Researcher: An arginine sits among the strands of this site, on a CBM2 domain-containing protein from Micromonospora. The binder is a nanobody, and both chains are numbered sequentially, without an antibody scheme.

Target: MLTASYRLQSADADSIQAELVVRNGTGGPIEWQLDLAFSAEVTGLRASSGPGVSVSIKGGGRYLLSGSKPLAAGVTQTVQLRVSRTGGGDYPLGCVLNGSPCGTG

Starting nanobody: QVQLVESGGGLVQPGGSLRLSCAASGSISSLFDMGWYRQAPGEQRESVASMTSLGLTFYADSVKGRFTISRDNAKNTVALQMNSLKPEDTAVYYCHAVALGRRGQLQYWGQGTQVTVSS

Modelled complex:
């Protein structure tokens, strides 16, 4: 099963550092997209990952992330997130990876 | 509280079509994602198709090109047009929704509707 988990690393009043851990537990390569919603007080998001990741800004603390290439079977891709904000909580309000809610809350 | 009600399941011959529909009611102001899962006997439940409120769609590889998801945000309904049905599409299909909650996201499930593809 394809899964994602949001893991908080650190947080200040104006920033969050976190990881999105995307694991392909399926039997073949898979393209992934993730719709990520923070509170509207989030003002920016930067994402990086060794295999590559793209971010599309949707406004109001909402971002679409996608892997730059299909994720091979059995492989984990870790996405480093740096989030800028003026308030709000440290965790996203919504996170959906290829139609499945992101990992355990 | 959100309630999901499915309709449109049934028995169809291979190559046929069905349209599933799901209506959401209750505390629906924060619906984020709506879609369909299915579960065949002896198998794990799998995501079939979904659409977020921004229109981002997902389709399982096994249904791409054959199934089409549509969503009416004003009516809080989601539909799945299933064409060129195969015996392996036989499953219970569940409407699924994700809402944004104050303490994280909430998931809601319908009762399920049986789809049987058999000659």
């Amino acid at each position: 099963m394809l899964t994602a988990s949001y893991r908080l690393q650190s947080a200040d009043a104006d920033s969050i550092q976190a990881e999105l851990v995307v694991r392909n537990g399926t039997g073949g390569p898979i393209e992934w997209q993730l719709d990520l919603a923070f509170s509207a007080e989030v003002t920016g998001l930067r994402a990086s990952s060794g295999p590559g990741v793209s971010v599309s800004i949707k406004g109001g603390g909402r971002y679409l992330l996608s892997g730059s290439k299909p994720l091979a079977a059995g492989v984990t891709q870790t996405v480093q997130l740096r989030v800028s904000r003026t308030g709000g909580g440290d965790y996203p309000l919504g996170c959906v990876l290829n139609g499945s809610p992101c990992g355990t809350g | 509280q959100v309630q999901l009600v499915e309709s449109g399941g049934g028995l169809v011959q291979p190559g046929g079509s069905l349209r599933l529909s799901c209506a959401a009611s209750g505390s629906i102001s924060s619906l984020f994602d709506m879609g369909w899962y299915r579960q065949a006997p002896g198998e794990q439940r799998e995501s079939v198709a979904s659409m977020t409120s921004l229109g981002l769609t997902f389709y399982a590889d096994s249904v791409k090109g054959r199934f089409t998801i549509s969503r009416d945000n004003a009516k809080n309904t989601v539909a799945l047009q299933m064409n060129s049905l195969k015996p392996e599409d036989t499953a219970v299909y569940y409407c699924h929704a994700v809402a944004l909650g104050r303490r994280g996201q909430l998931q809601y499930w319908g009762q399920g509707t049986q789809v049987t593809v058999s000659s």

Modeller: That is target R62. It hydrogen-bonds to binder S53 and lies against binder F32 and L54. Nearby, binder F58 covers the target loop at N98 and G99, while CDR3 runs from target L93 to P101. Every structure and binding effect discussed here is computed, not measured.

Researcher: Each trial builds on the incumbent, the best design so far. Would F58I be expected to raise or lower binding?

Modeller: Lower it sharply, most likely. In CDR2, F58 rests on target N98 and G99, whereas the variant has no reliable placement. Glycine leaves the backbone exposed, which probably suits a flat ring better than a branched isoleucine.

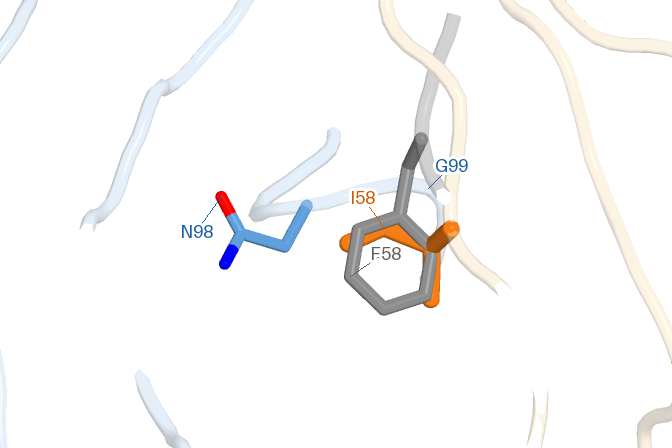
F58I beside target N98 and G99, with the old side chain gray, the new one orange and target residues blue. Each close-up shows one of several predicted models, with close polar atoms joined by dashes; a bond that most other predictions lack is treated as absent in the text.

Researcher: How do you rate D33T, V98I and L106V together?

Modeller: Beneficial, most likely, and this becomes the incumbent. In CDR3, I98 settles against target P101, which valine only grazed. In CDR1, T33 sheds a charge and sits more loosely by target V96. Position 106 stays without lasting contact. Elsewhere, binder S50 meets target G99 and binder Q105 gains a backbone hydrogen bond with target L93, while binder Y37 and T52 lose their bonds to target G99 and D35. Better nonpolar packing may help, but no single replacement can take the credit.

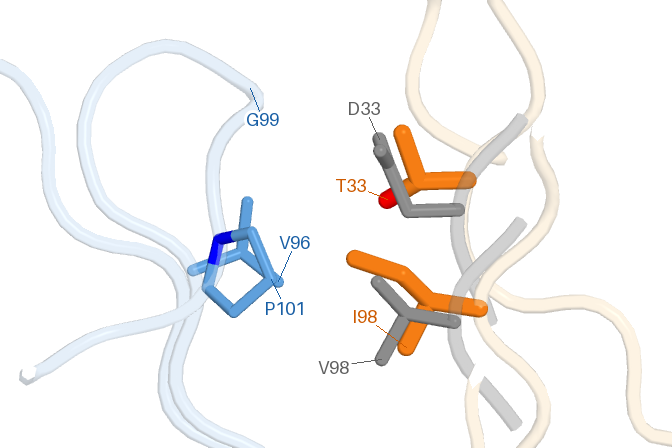
V98I and D33T near target V96, G99 and P101.

Researcher: Do F32H, S50G and L56F leave the target bound more firmly?

Modeller: No, far less firmly in the prediction, with no dependable pose. Binder F32 spans target D35, A37, R62 and V96, and histidine is smaller and more polar. Glycine removes the side chain against target G99, and phenylalanine may crowd target L64, where L56 fits. Any of these could be responsible.

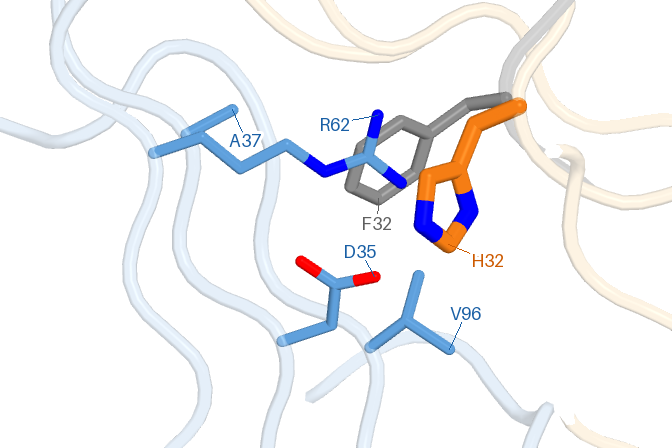
F32H laid onto the earlier pose, with target D35, A37, R62 and V96.

Researcher: How does the I98E variant bind compared with the incumbent?

Modeller: Much more weakly, the model predicts, and its position is uncertain. I98 presses on the nonpolar ring of target P101. A glutamate there would probably give up water without finding a partner for its charge.

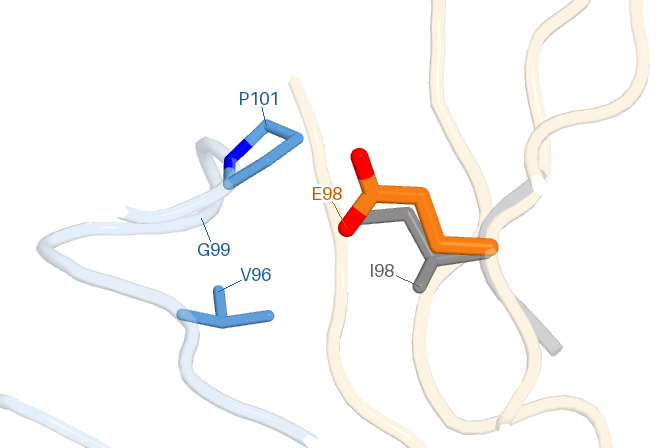
I98E laid onto the earlier pose, near target V96, G99 and P101.

Researcher: Would T33P, T52I and G104D make the binder better?

Modeller: Probably not; it looks far worse, and no convincing complex emerges. The original residues only brush the target: T33 at V96 and G99, T52 at D35, and G104 at L93. Those contacts explain little, though proline and the loss of glycine could both distort the binder's loops.

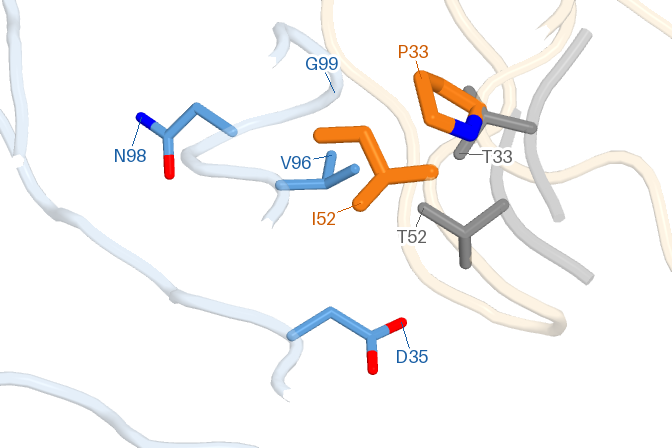
T52I and T33P laid onto the earlier pose, near target D35, V96, N98 and G99.

Researcher: Does L100H give better affinity?

Modeller: No, much poorer predicted affinity. In CDR3, L100 skims target A37, L93 and G94, while histidine leans fully on L93. Closer contact evidently need not help, perhaps because a polar ring suits this nonpolar patch badly.

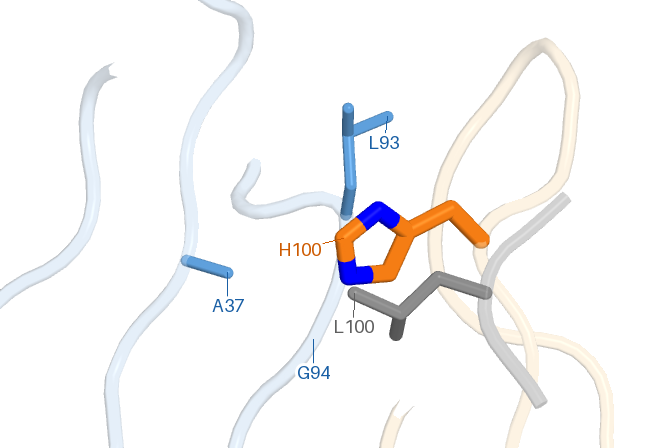
L100H beside target A37, L93 and G94.

Researcher: Would F58M, I98R and G104I raise or lower binding?

Modeller: Lower it greatly, most likely, leaving no trustworthy pose. The binder loses the ring over target Q33, N98 and G99, puts a charge by target P101, and adds bulk near target L93. The first two echo earlier losses, but their shares cannot be separated.

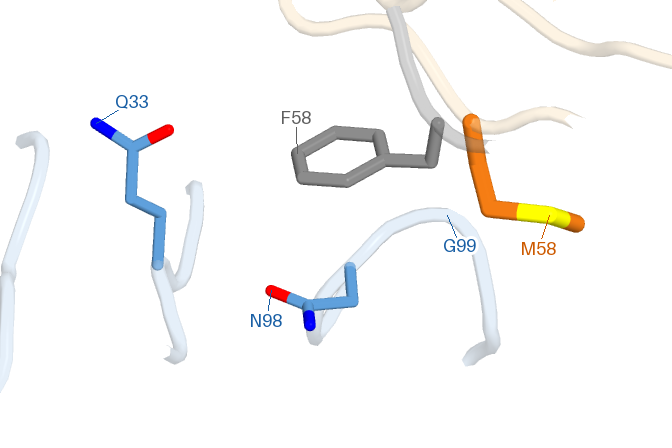
F58M beside target Q33, N98 and G99.

Researcher: What is your rating of M34V?

Modeller: Beneficial, most likely, so it joins the incumbent. Neither methionine nor valine at this CDR1 position keeps contact with the target, so contacts do not explain the gain. This position usually faces a nanobody's core, and valine might support the loop differently.

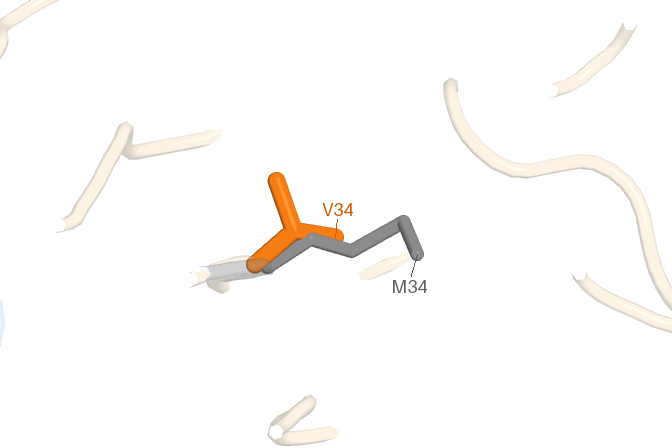
M34V, with no target residue close enough to draw.

Researcher: Is the target held more firmly with S53R, L54I and G104A?

Modeller: No, far less firmly, as modelled. Binder S53's hydrogen bond to target R62 gives way to two positive charges close together. L54 lies along target K58 and R62, but isoleucine only grazes K58 and L64. A104 brushes target L93 as glycine does. Repulsion and looser packing are both plausible causes.

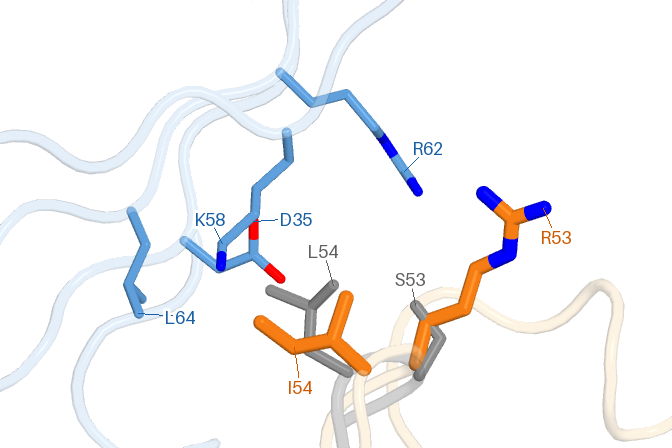
L54I and S53R near target D35, K58, R62 and L64.

Researcher: Describe binding with T33F, Q105R and Q107H.

Modeller: It is predicted to be much weaker. Binder F33 moves from threonine's contact at target G99 onto V96 and P101. Q105 packs against target G94 and hydrogen-bonds to the backbone of L93 and C95, whereas arginine rests on L93 and bonds to the backbone of C102. H107 loses target P101. New bonds from binder S50 to target G99 and binder T52 to target D35 apparently cannot compensate.

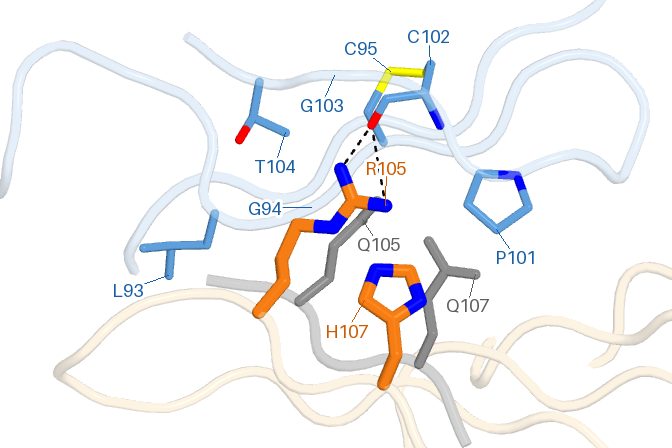
Q105R and Q107H near target L93, G94, C95, P101 and C102.

Researcher: Would R102E improve the binder?

Modeller: Probably not; it looks about unchanged, and the incumbent keeps arginine. Either side chain at this CDR3 position just skims target L93. Indifference to a charge reversal suggests that it mostly faces solvent.

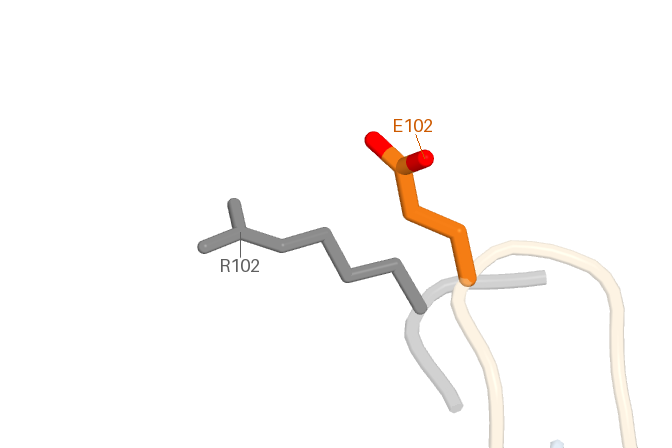
R102E, with no target residue near enough to draw.

Researcher: Is affinity better with F58L?

Modeller: No, the computed affinity is much poorer. Leucine keeps target N98 but loses Q33 and G99. Binder S50 also leaves G99, although binder Y37 gains a hydrogen bond to target S100. Together with isoleucine's result, this suggests that hydrophobicity is not enough and the ring's breadth matters.

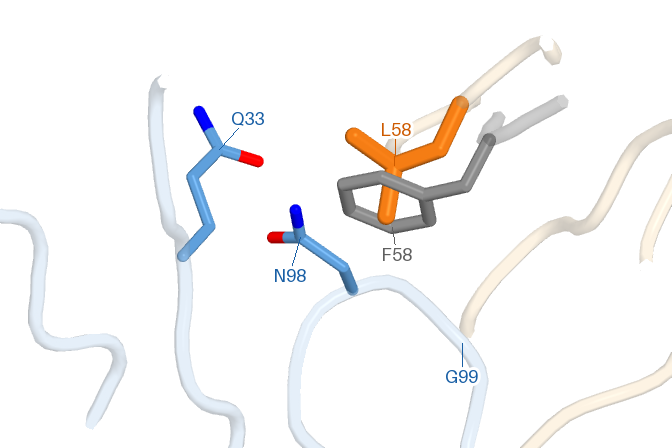
F58L beside target Q33, N98 and G99.

Researcher: Should S53Q, L54R and G104S raise or lower binding?

Modeller: Lower it substantially, most likely, and the model cannot place the variant with confidence. Glutamine may be too long to reproduce serine's bond to target R62, and arginine brings positive charge toward target K58 and R62. Serine also displaces the flexible glycine near target L93, so the cause remains ambiguous.

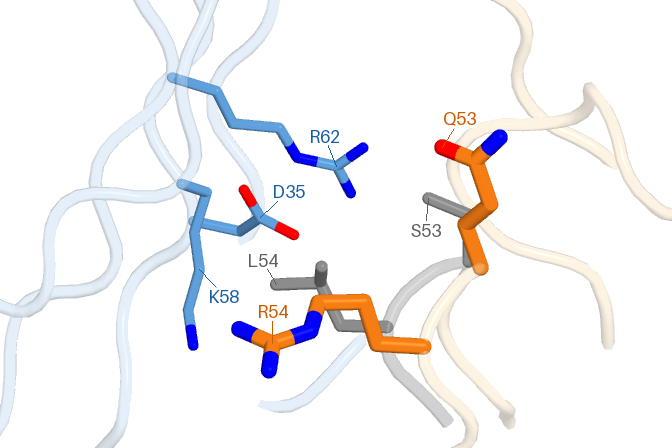
L54R and S53Q laid onto the earlier pose, near target D35, K58 and R62.

Researcher: How does Q105R rate on its own?

Modeller: Very harmful, most likely, with no reliable pose. Q105 holds CDR3 along the target strand from L93 to C95. Its amide can both donate and accept hydrogen bonds, while arginine's longer side chain only donates and may not fit. This replacement alone could account for the earlier loss with T33F and Q107H.

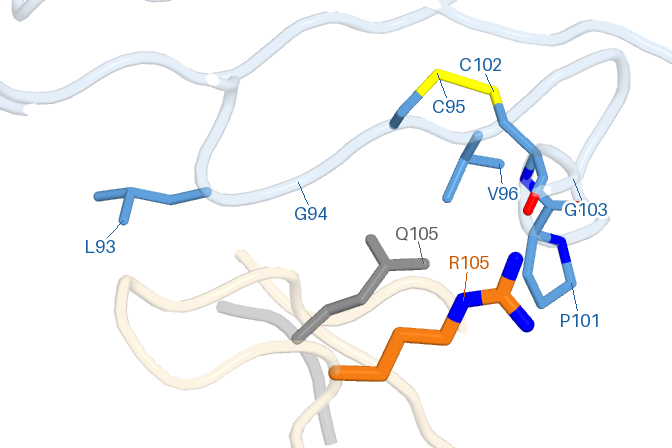
Q105R laid onto the earlier pose, near target L93, G94, C95 and V96.

Researcher: Does Q107D leave the target more firmly bound?

Modeller: No, it is expected to be bound far less firmly. Binder Q107 lies against target P101, which aspartate hardly reaches. A shorter, charged side chain probably covers the proline poorly.

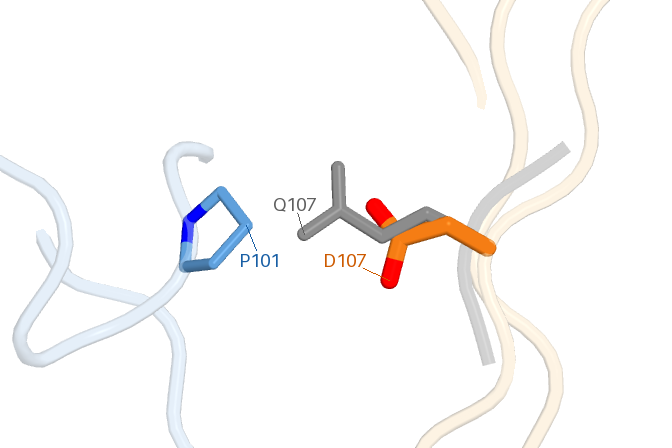
Q107D beside target P101.

Researcher: How does the T52L variant compare?

Modeller: It binds much more weakly in the prediction. In CDR2, threonine lightly touches target D35, while leucine reaches target Q33. Binder S53 switches its bonding from target R62 to D35, binder L54 loses R62, and binder S50 loses target G99, though binder Y37 bonds to target S100. The extra bulk seems to shift CDR2 off its seat.

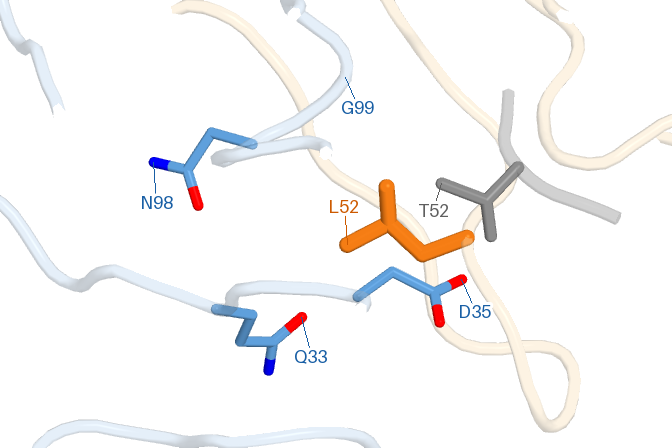
T52L near target Q33, D35, N98 and G99.

Researcher: Would F58N, L100W and R103Y make it better?

Modeller: Probably not; it looks far worse and has no credible pose. Asparagine removes the ring over target Q33, N98 and G99, and tryptophan may crowd target A37, L93 and G94. Binder R103 has no lasting contact to lose. Losing F58 could suffice, but it is not isolated here.

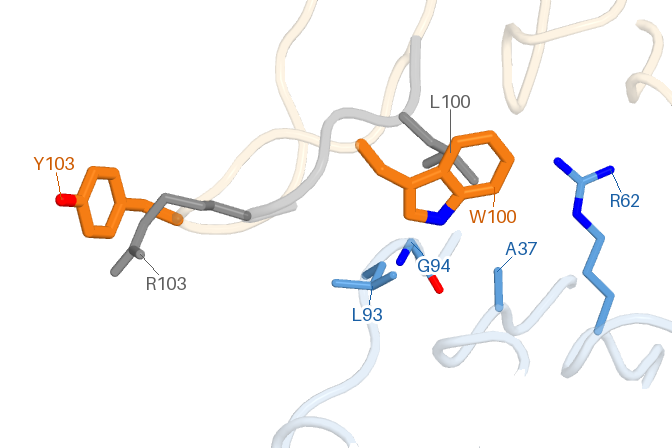
L100W and R103Y near target A37, R62, L93 and G94.

Researcher: Which design is best overall?

Modeller: The one carrying D33T, M34V, V98I and L106V. It is predicted to bind far better than the start, with moderate confidence in its interface.

Its sequence: QVQLVESGGGLVQPGGSLRLSCAASGSISSLFTVGWYRQAPGEQRESVASMTSLGLTFYADSVKGRFTISRDNAKNTVALQMNSLKPEDTAVYYCHAIALGRRGQVQYWGQGTQVTVSS

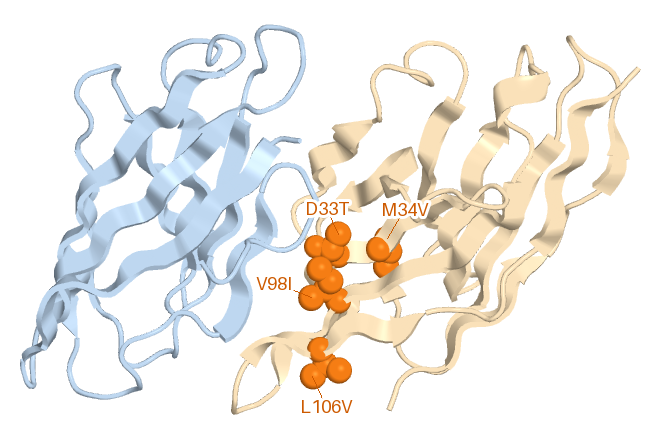
The final complex, with the target pale blue, the binder pale orange and side chains differing from the start as orange spheres.

Researcher: What does this target want from a binder?

Modeller: The predictions favor a broad aromatic ring at binder 58 over target Q33, N98 and G99, and glutamine at 105 along target L93 to C95. Target P101 is best covered by uncharged side chains, here I98 and Q107. They also favor leucine over histidine at binder 100, a compact threonine at 52, and valine at 34, away from the interface.

Binder F32 across the strands, S53 and L54 at target R62, L56 on target L64, and T33 and S50 at target G99 complete the modelled interface, though these positions change only in combinations, so their individual needs are less certain.

The predictions argue against aliphatic substitutes for F58, arginine at 105, acidic residues beside target P101, extra bulk at 52 and, more tentatively, positive charge facing target K58 and R62.